The target was an AbfB domain-containing protein from Streptomyces sp. NRRL S-350.

Target sequence: SPAGDKADATWIVRTGLADSSCLSFESANKPGQFLHHSAFELYLNADNGGGTFAQDATFCPTPGNSGQGSSFRSANYPTKYLRHYAYTAYIASNGGSNSWDSATSWAADTSWLVAQPWS

Starting nanobody, numbered sequentially along the chain: QVQLQESGGGLVQAGGSLRLSCAASGNTSNILAMGWYRQAPGKEREFVASILSIGLTFYADSVKGRFTISRDNAKNTVYLQMNSLKPEDTAVYYCAVALSVYIGKYTEPDYWGQGTQVTVSS

In silico complex, binder last:
Amino acid sequence: SPAGDKADATWIVRTGLADSSCLSFESANKPGQFLHHSAFELYLNADNGGGTFAQDATFCPTPGNSGQGSSFRSANYPTKYLRHYAYTAYIASNGGSNSWDSATSWAADTSWLVAQPWS
Amino acid sequence: QVQLQESGGGLVQAGGSLRLSCAASGNTSNILAMGWYRQAPGKEREFVASILSIGLTFYADSVKGRFTISRDNAKNTVYLQMNSLKPEDTAVYYCAVALSVYIGKYTEPDYWGQGTQVTVSS
């Protein structure tokens, strides 16, 4: 259920599996499983050690597309950004062919506020 | 293992400036966060500033506008520029490193330096 799933999600940020200047997101609840895209939707799966998986699981920070916060560009699809859209997550371009590529609110939907980790 | 070496501490007059450095050595390729804590005599260790590998910075309210953290990823070194120093800034300053951070909750640093004394005289 959406409520139960949200309550259980805990994330660990690590340096990117394909690029240490970028980031990867590991599930604290399922150690060794990383957020990655497949067909531009996001999934959680174990690192299989392959280069494609590493690239699919690597997200590179840029200044927030809204002018606030940060945006996270896919390492291997550089026009697509981590986006929350219709209560779920994708990698999305501004104006592409998928429904989650809608230009409506794209800049805000791809901009993330990062909580302070050490206070 | 990661080893941390602080430098740049010392005695300075109120209103003055100091720049702290902390160099990381060892297994440094996966360092996500670097930062500084401080501890005055008889007080608990408190957060000062941190910076992520991606350049995002965070500051304690007591130092905002006076202190600036920066990082040289190629040298695995973090810097703390401390301006407009006050006697209340007197403390041992500790470098800290984390290899990963939790989103939305406190992460205990994985490695700590030995500390460098900063003394601000009135």
């Amino acid at each position: 259920s959406p409520a139960g799933d949200k309550a259980d999600a805990t994330w660990i940020v690590r340096t990117g599996l394909a690029d240490s200047s970028c980031l990867s997101f590991e599930s604290a609840n399922k150690p060794g499983q990383f957020l990655h895209h497949s067909a531009f939707e996001l999934y959680l799966n174990a690192d299989n050690g392959g280069g494609t998986f590493a690239q699919d699981a690597t997200f590179c920070p840029t200044p927030g597309n809204s002018g606030q916060g940060s945006s996270f560009r896919s390492a291997n699809y550089p026009t697509k950004y981590l986006r929350h859209y219709a209560y779920t997550a994708y990698i999305a371009s501004n104006g592409g062919s998928n429904s989650w590529d809608s230009a409506t609110s794209w800049a805000a939907d791809t901009s993330w506020l990062v909580a302070q980790p050490w206070s | 293992q990661v080893q941390l070496q602080e430098s740049g501490g010392g005695l300075v007059q109120a209103g003055g400036s100091l720049r702290l450095s902390c160099a990381a050595s060892g297994n440094t390729s996966n360092i996500l966060a670097m930062g500084w804590y401080r501890q005055a005599p008889g007080k608990e260790r408190e957060f000062v500033a941190s910076i992520l590998s991606i350049g995002l910075t965070f500051y304690a309210d007591s130092v905002k506008g006076r202190f600036t953290i920066s990082r040289d990823n190629a040298k695995n070194t973090v810097y703390l520029q401390m301006n407009s120093l006050k006697p209340e800034d007197t403390a041992v300053y500790y470098c800290a490193v984390a290899l990963s951070v939790y989103i939305g909750k406190y992460t205990e640093p994985d490695y700590w330096g030995q500390g460098t004394q900063v003394t601000v005289s009135s």

Every structure and every effect on binding described here came from computation, not from an experiment.

## Mutant 1: Y102M

The Y102M mutant was predicted to be a better binder than the starting design. The original nanobody had no reliable pose on the target, whereas the mutant docked with M102, in CDR3, against target T10 and I12. A flexible, nonpolar methionine may have fitted these branched side chains more easily than a rigid ring. This mutant became the reference, the design on which further substitutions were made.

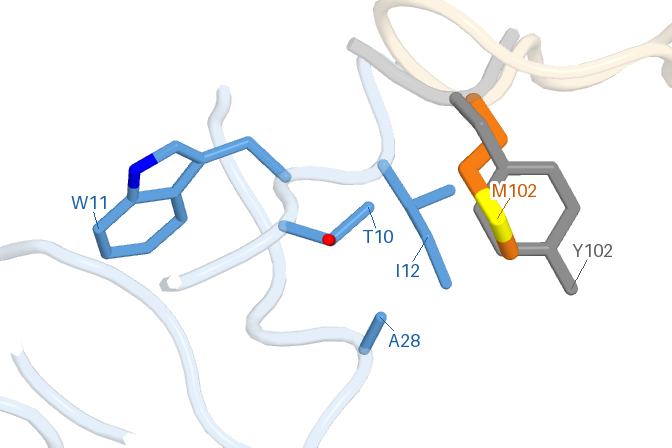
Y102M near target T10, W11, I12 and A28, with the old side chain in gray, the new one in orange and target residues in blue. Dashes in these pictures mark polar contacts in a single prediction; the discussion ignores those that don't recur across predictions.

## Mutant 2: I103Y and G104Y

With I103Y and G104Y engineered into CDR3, the nanobody was expected to be a far looser partner. In the reference, I103 made a backbone-to-backbone hydrogen bond with target W11 and lay against W11 and V13, while G104 only grazed target A115 and Q116. The mutant had no dependable pose. The added rings may have crowded the backbone pairing, but neither could be blamed alone.

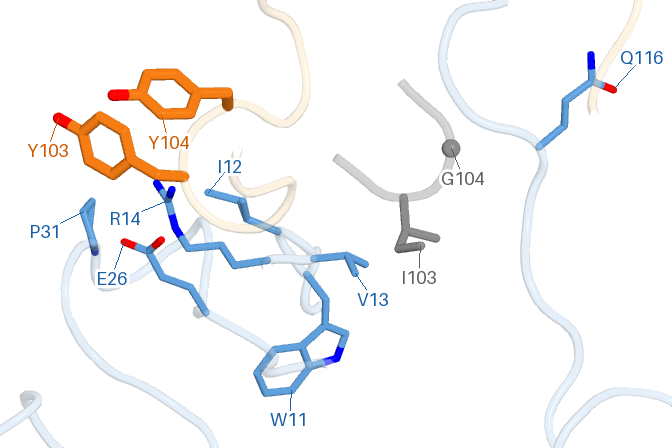
I103Y and G104Y laid onto the earlier pose, near target W11, I12, V13, R14 and Q116.

## Mutant 3: S53A

Compared with the reference, the binder carrying S53A showed a loss of predicted affinity. S53, in CDR2, had only brushed target T15 and S20, yet the alanine mutant could not be placed with confidence. Such faint contacts did not explain the loss, although the serine hydroxyl may have helped to shape the loop.

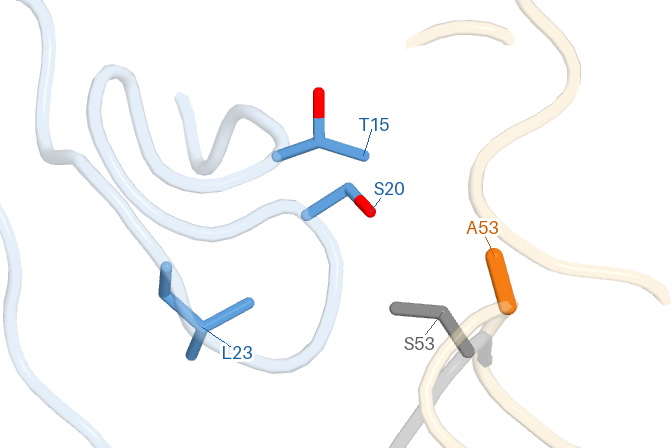
S53A beside target T15, S20 and L23.

## Mutant 4: Y106K

Predicted binding held with Y106K. The CDR3 tyrosine had rested on target W118, and the lysine lay against neighbouring S119 instead. Binder V101 also lost its packing against target V13. An aromatic ring at 106 therefore seemed dispensable, but lysine offered no advantage and was not kept.

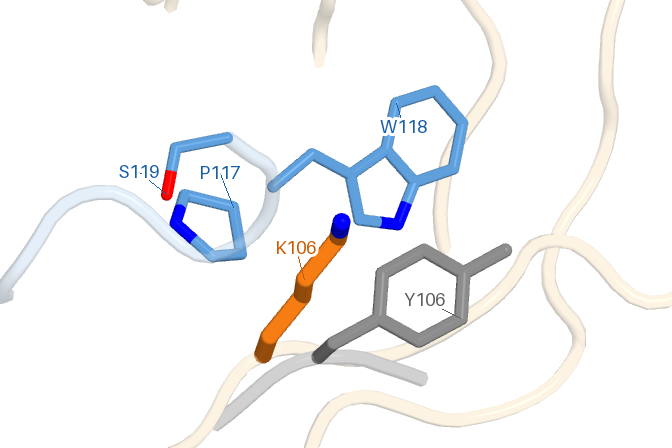
Y106K beside target P117, W118 and S119.

## Mutant 5: G35D and L56Y

The mutant with G35D and L56Y was probably indistinguishable from the reference in computed binding. Position 35, in CDR1, only skimmed target W118 as either glycine or aspartate. In CDR2, L56 had no consistent contact, while Y56 hydrogen-bonded to target S70 and packed against V114. These new contacts brought no net gain, possibly because a charge near the tryptophan offset them. Neither substitution was carried forward.

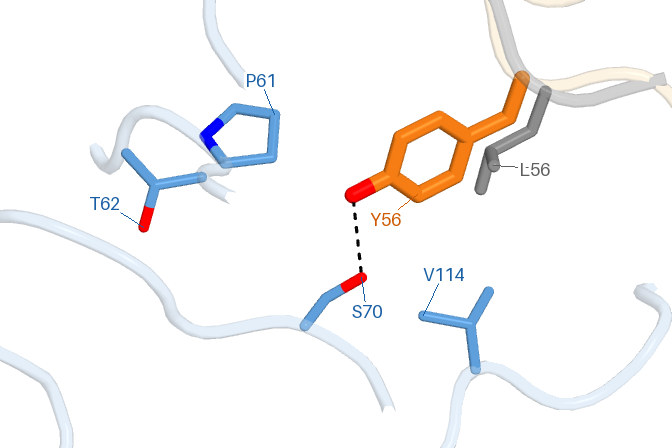
L56Y near target P61, T62, S70 and V114.

## Mutant 6: S100P

The prediction for S100P was, in short, much worse. S100, in CDR3, had lain against target R14, and with proline no convincing pose emerged. Proline restricts the backbone and lacks an amide hydrogen. It may thus have distorted the stretch of CDR3 that ran along the target strand from W11 to T15.

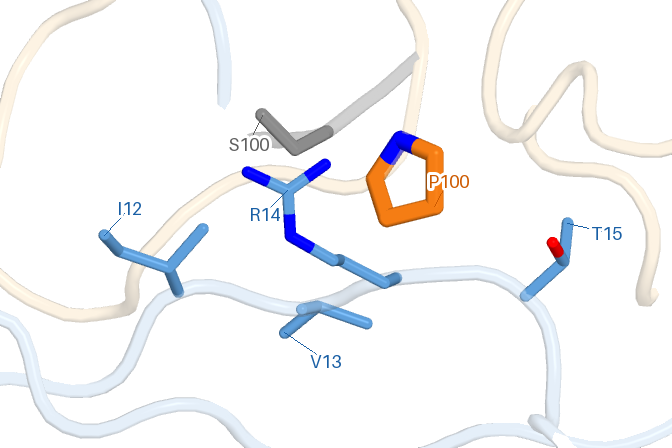
S100P laid onto the earlier pose, beside target I12, V13, R14 and T15.

## Mutant 7: T107L

The T107L mutant was modelled as a worse binder than the reference. T107, in CDR3, had used its backbone to hydrogen-bond with target W118, and the leucine mutant had no reliable pose. Leucine has the same backbone groups, so the effect was presumably indirect. The small, beta-branched threonine may have held the loop in a shape suited to that bond.

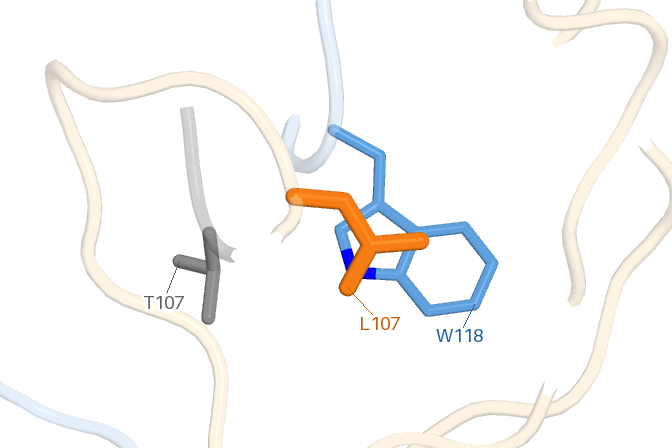
T107L laid onto the earlier pose, next to target W118.

## Mutant 8: L52H

Introducing L52H was expected to give the target a looser partner. L52, in CDR2, had made no steady contact with the target, so no lost interaction accounted for the mutant's uncertain pose. The more polar histidine may have disturbed the nanobody's own packing.

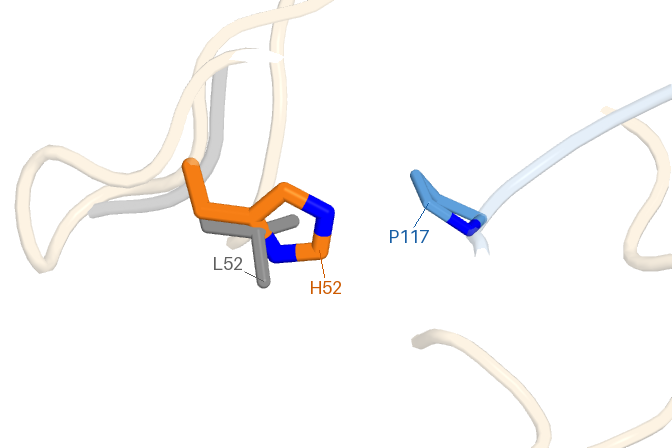
L52H near target P117.

## Mutant 9: S53D and P109G

Relative to the reference, the binder carrying S53D and P109G lost predicted affinity. S53 had been at the fringe of target T15 and S20, and P109, in CDR3, had packed against target W118. The mutant could not be docked with confidence. Proline rings sit well on aromatic faces, and glycine would remove that surface while loosening the loop. However, alanine at 53 had already been unfavorable, so either substitution could have been responsible.

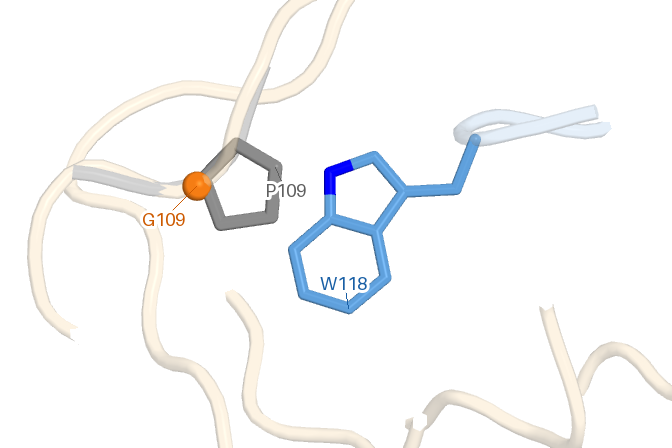
P109G laid onto the earlier pose, next to target W118.

## Mutant 10: I54A

Predicted binding improved with I54A. The CDR2 isoleucine had touched target L23 and P61, and the alanine kept both and also reached C22. Nearby, binder S53 gained a hydrogen bond to the backbone of target S20, and binder L56 settled against target P61. Framework residue F47 met target Q116, although binder M102 lost touch with target I12.

The smaller side chain apparently let CDR2 sit closer, showing how removing atoms can add contacts. This mutant became the reference.

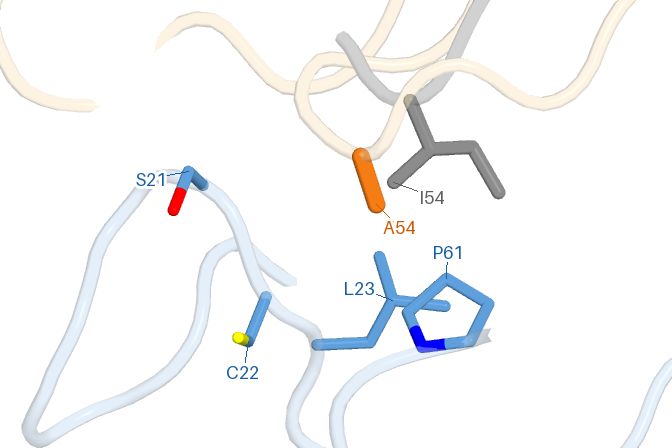
I54A among target S21, C22, L23 and P61.

## Mutant 11: S53P

S53P was flagged by the prediction as probably looser than the new reference. Proline packed against target S21, C22 and L23, but serine's hydrogen bond to the backbone of target S20 was gone. Binder A54 also lost target C22 and L23, and binder I103 lost target F25. The proline seemed to take over its neighbour's contacts while giving up a useful polar one.

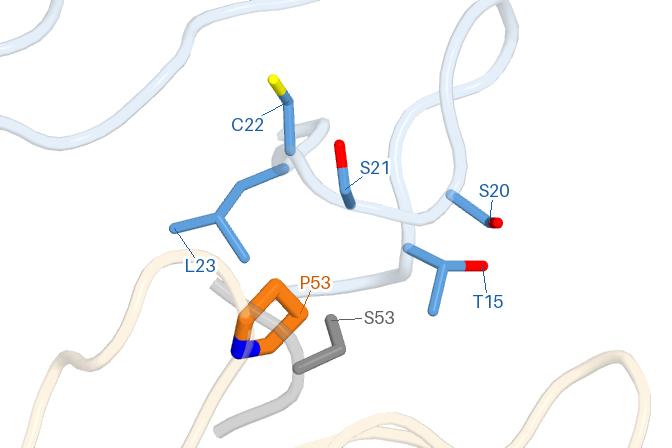
S53P near target T15, S20, S21, C22 and L23.

## Mutant 12: L56Y and M102F

For L56Y with M102F, the computed verdict was far worse. In the reference, L56 lay on target P61 and M102 on target T10, but the mutant had no trustworthy pose. A ring at 102 resembled the starting tyrosine and may again have fitted poorly. Y56 had been tolerated in mutant 5, but that was before I54A altered the CDR2 contacts, so it too remained a suspect.

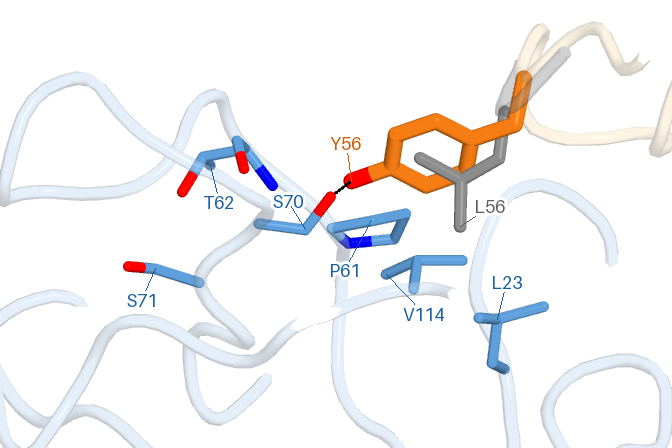
L56Y near target L23, P61, S70 and V114.

## Mutant 13: L56A and F58V

The mutant combining L56A and F58V was predicted to be a much worse binder than the reference. In CDR2, L56 had covered target P61, and F58 had spread across target V114, Q116 and P117. With both shortened, no reliable pose remained. Lost nonpolar surface was a plausible cause, though the share of each position was unknown.

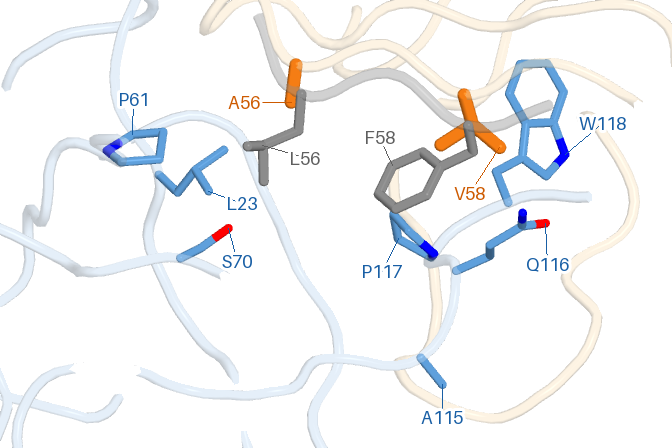
L56A and F58V near target P61, A115, Q116 and P117.

## Mutant 14: S53A and L56D

With S53A and L56D built in, the nanobody was expected to be a far looser partner. S53 had hydrogen-bonded to the backbone of target S20 and L56 had rested on target P61, whereas the mutant's placement was uncertain. Alanine has no side chain hydroxyl, and aspartate would put a charge beside a nonpolar ring. Both could have contributed.

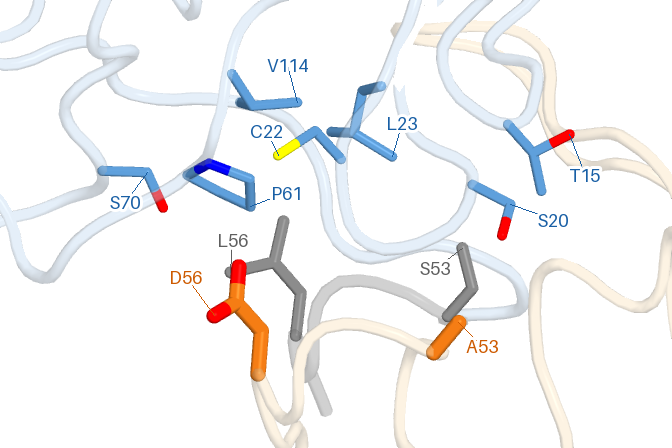
S53A and L56D near target T15, S20, L23 and P61.

## Mutant 15: V101Y

Compared with the reference, the binder carrying V101Y showed a gain in predicted affinity. V101, in CDR3, had paired its backbone with that of target V13 and packed against V13, P117 and W118. Tyrosine preserved the pairing and the packing on V13 and P117, and it added a hydrogen bond to the backbone of target A115. It no longer touched W118, and binder I103 lost target F25.

The long ring with its polar tip probably helped by linking the target's strand to its C-terminal loop. This mutant became the reference.

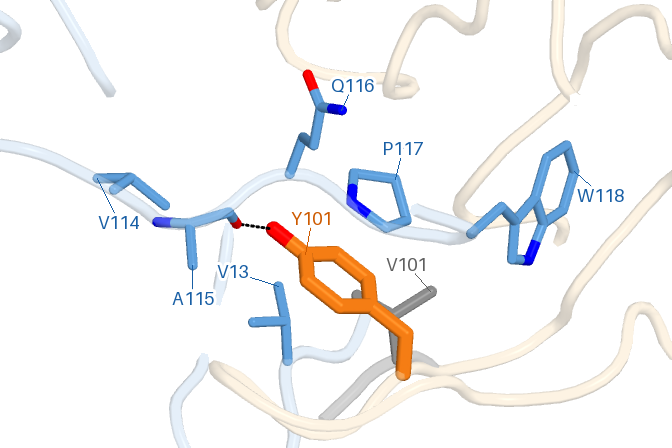
V101Y among target V13, A115, Q116, P117 and W118.

## Mutant 16: F58Y

Computed binding stayed about the same with F58Y. Either ring lay against target Q116 and P117, and the added hydroxyl made no hydrogen bond to the target. Binder Y101 picked up target Q116 and binder I103 picked up target V114, without evident benefit. The reference was left unchanged.

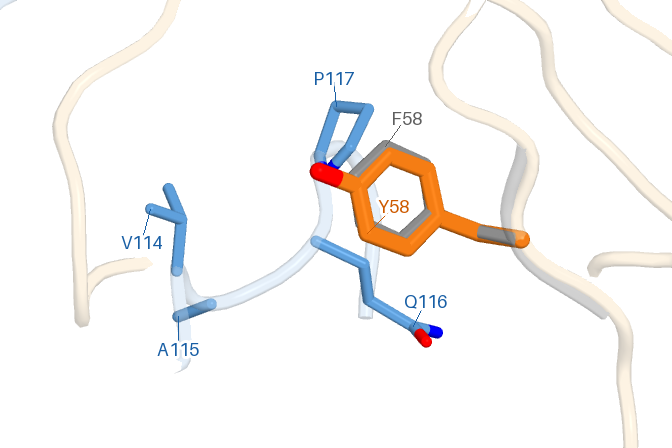
F58Y beside target V114, A115, Q116 and P117.

## Mutant 17: Y101N

Y101N was flagged as probably far looser than the reference in the model. Y101 had packed against target V13 and P117 and hydrogen-bonded to the backbones of V13 and A115. The asparagine mutant had no dependable pose. Since both valine and tyrosine had supported docking, the position appeared to need nonpolar surface, which a short amide could not supply.

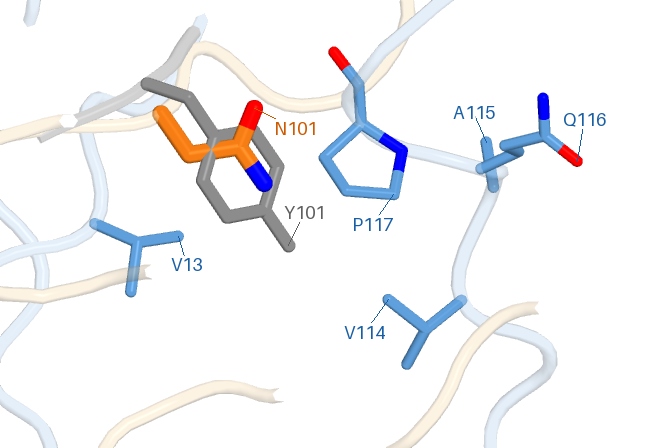
Y101N near target V13, A115, Q116 and P117.

## Mutant 18: A33I and F58Y

In a word, the prediction for A33I with F58Y was better. A33, in CDR1, had touched only target W118, while isoleucine reached P117 as well. Y58 kept the phenylalanine's contacts with target Q116 and P117. Elsewhere, binder L52 met target P117, M102 regained target I12, and I103 reached target V114.

Because F58Y alone had been neutral on the same reference, the gain most likely came from A33I, whose larger side chain may have filled space beside the proline and tryptophan. Both substitutions were kept.

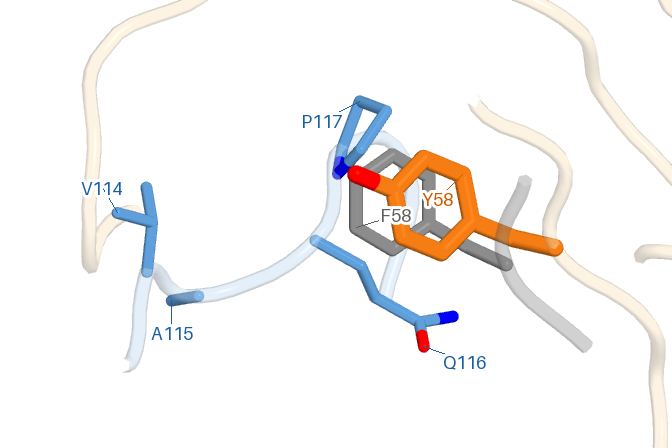
F58Y next to target V114, A115, Q116 and P117.

## What the target wanted from a binder

Mutant 18 was the best design overall, carrying A33I, I54A, F58Y, V101Y and Y102M. It was predicted to bind far better than the starting nanobody, with moderate confidence in the modelled interface.

Final sequence: QVQLQESGGGLVQAGGSLRLSCAASGNTSNILIMGWYRQAPGKEREFVASILSAGLTYYADSVKGRFTISRDNAKNTVYLQMNSLKPEDTAVYYCAVALSYMIGKYTEPDYWGQGTQVTVSS

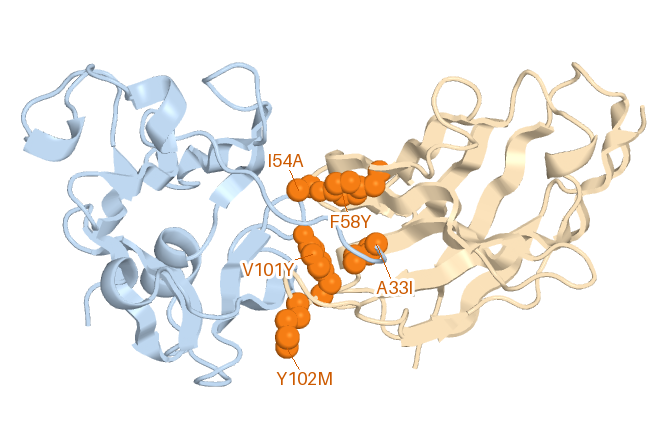
The whole final complex, with the target in pale blue, the binder in pale orange and side chains that differ from the start as orange spheres.

The predictions favored a CDR3 that ran along the target's strand, with the backbones of binder Y101 and I103 bonded to target V13 and W11. At 101, tyrosine did best, offering both nonpolar surface and a hydrogen bond to target A115. At 102, methionine was preferred to tyrosine beside target T10 and I12. Binder S100 and L32 added packing around target R14.

They also favored a largely nonpolar cradle for the target's C-terminal loop. Target W118 was surrounded by binder I33, Y37, F47, S50, A96, A98, Y106 and P109, and was hydrogen-bonded by the backbone of T107. Target P117 was covered by binder I33, L52, Y58 and Y101. Isoleucine appeared better than alanine at 33, either phenylalanine or tyrosine served at 58, and 106 tolerated lysine.

At the tip of CDR2, the models preferred serine at 53 to bond with the backbone of target S20, and a small alanine at 54 against target C22, L23 and P61. Leucine at 56 completed the packing on P61.

The predictions argued against proline at 53 or 100, alanine at 53, histidine at 52, asparagine at 101 and leucine at 107. Other warnings applied only to pairs of substitutions: rings at both 103 and 104, new rings at 56 and 102, shortening both 56 and 58, S53D with P109G, and S53A with L56D. Overall, the models favored preserving the backbone pairing and matching each side chain to the space available, which meant a smaller residue at 54 and a larger one at 101.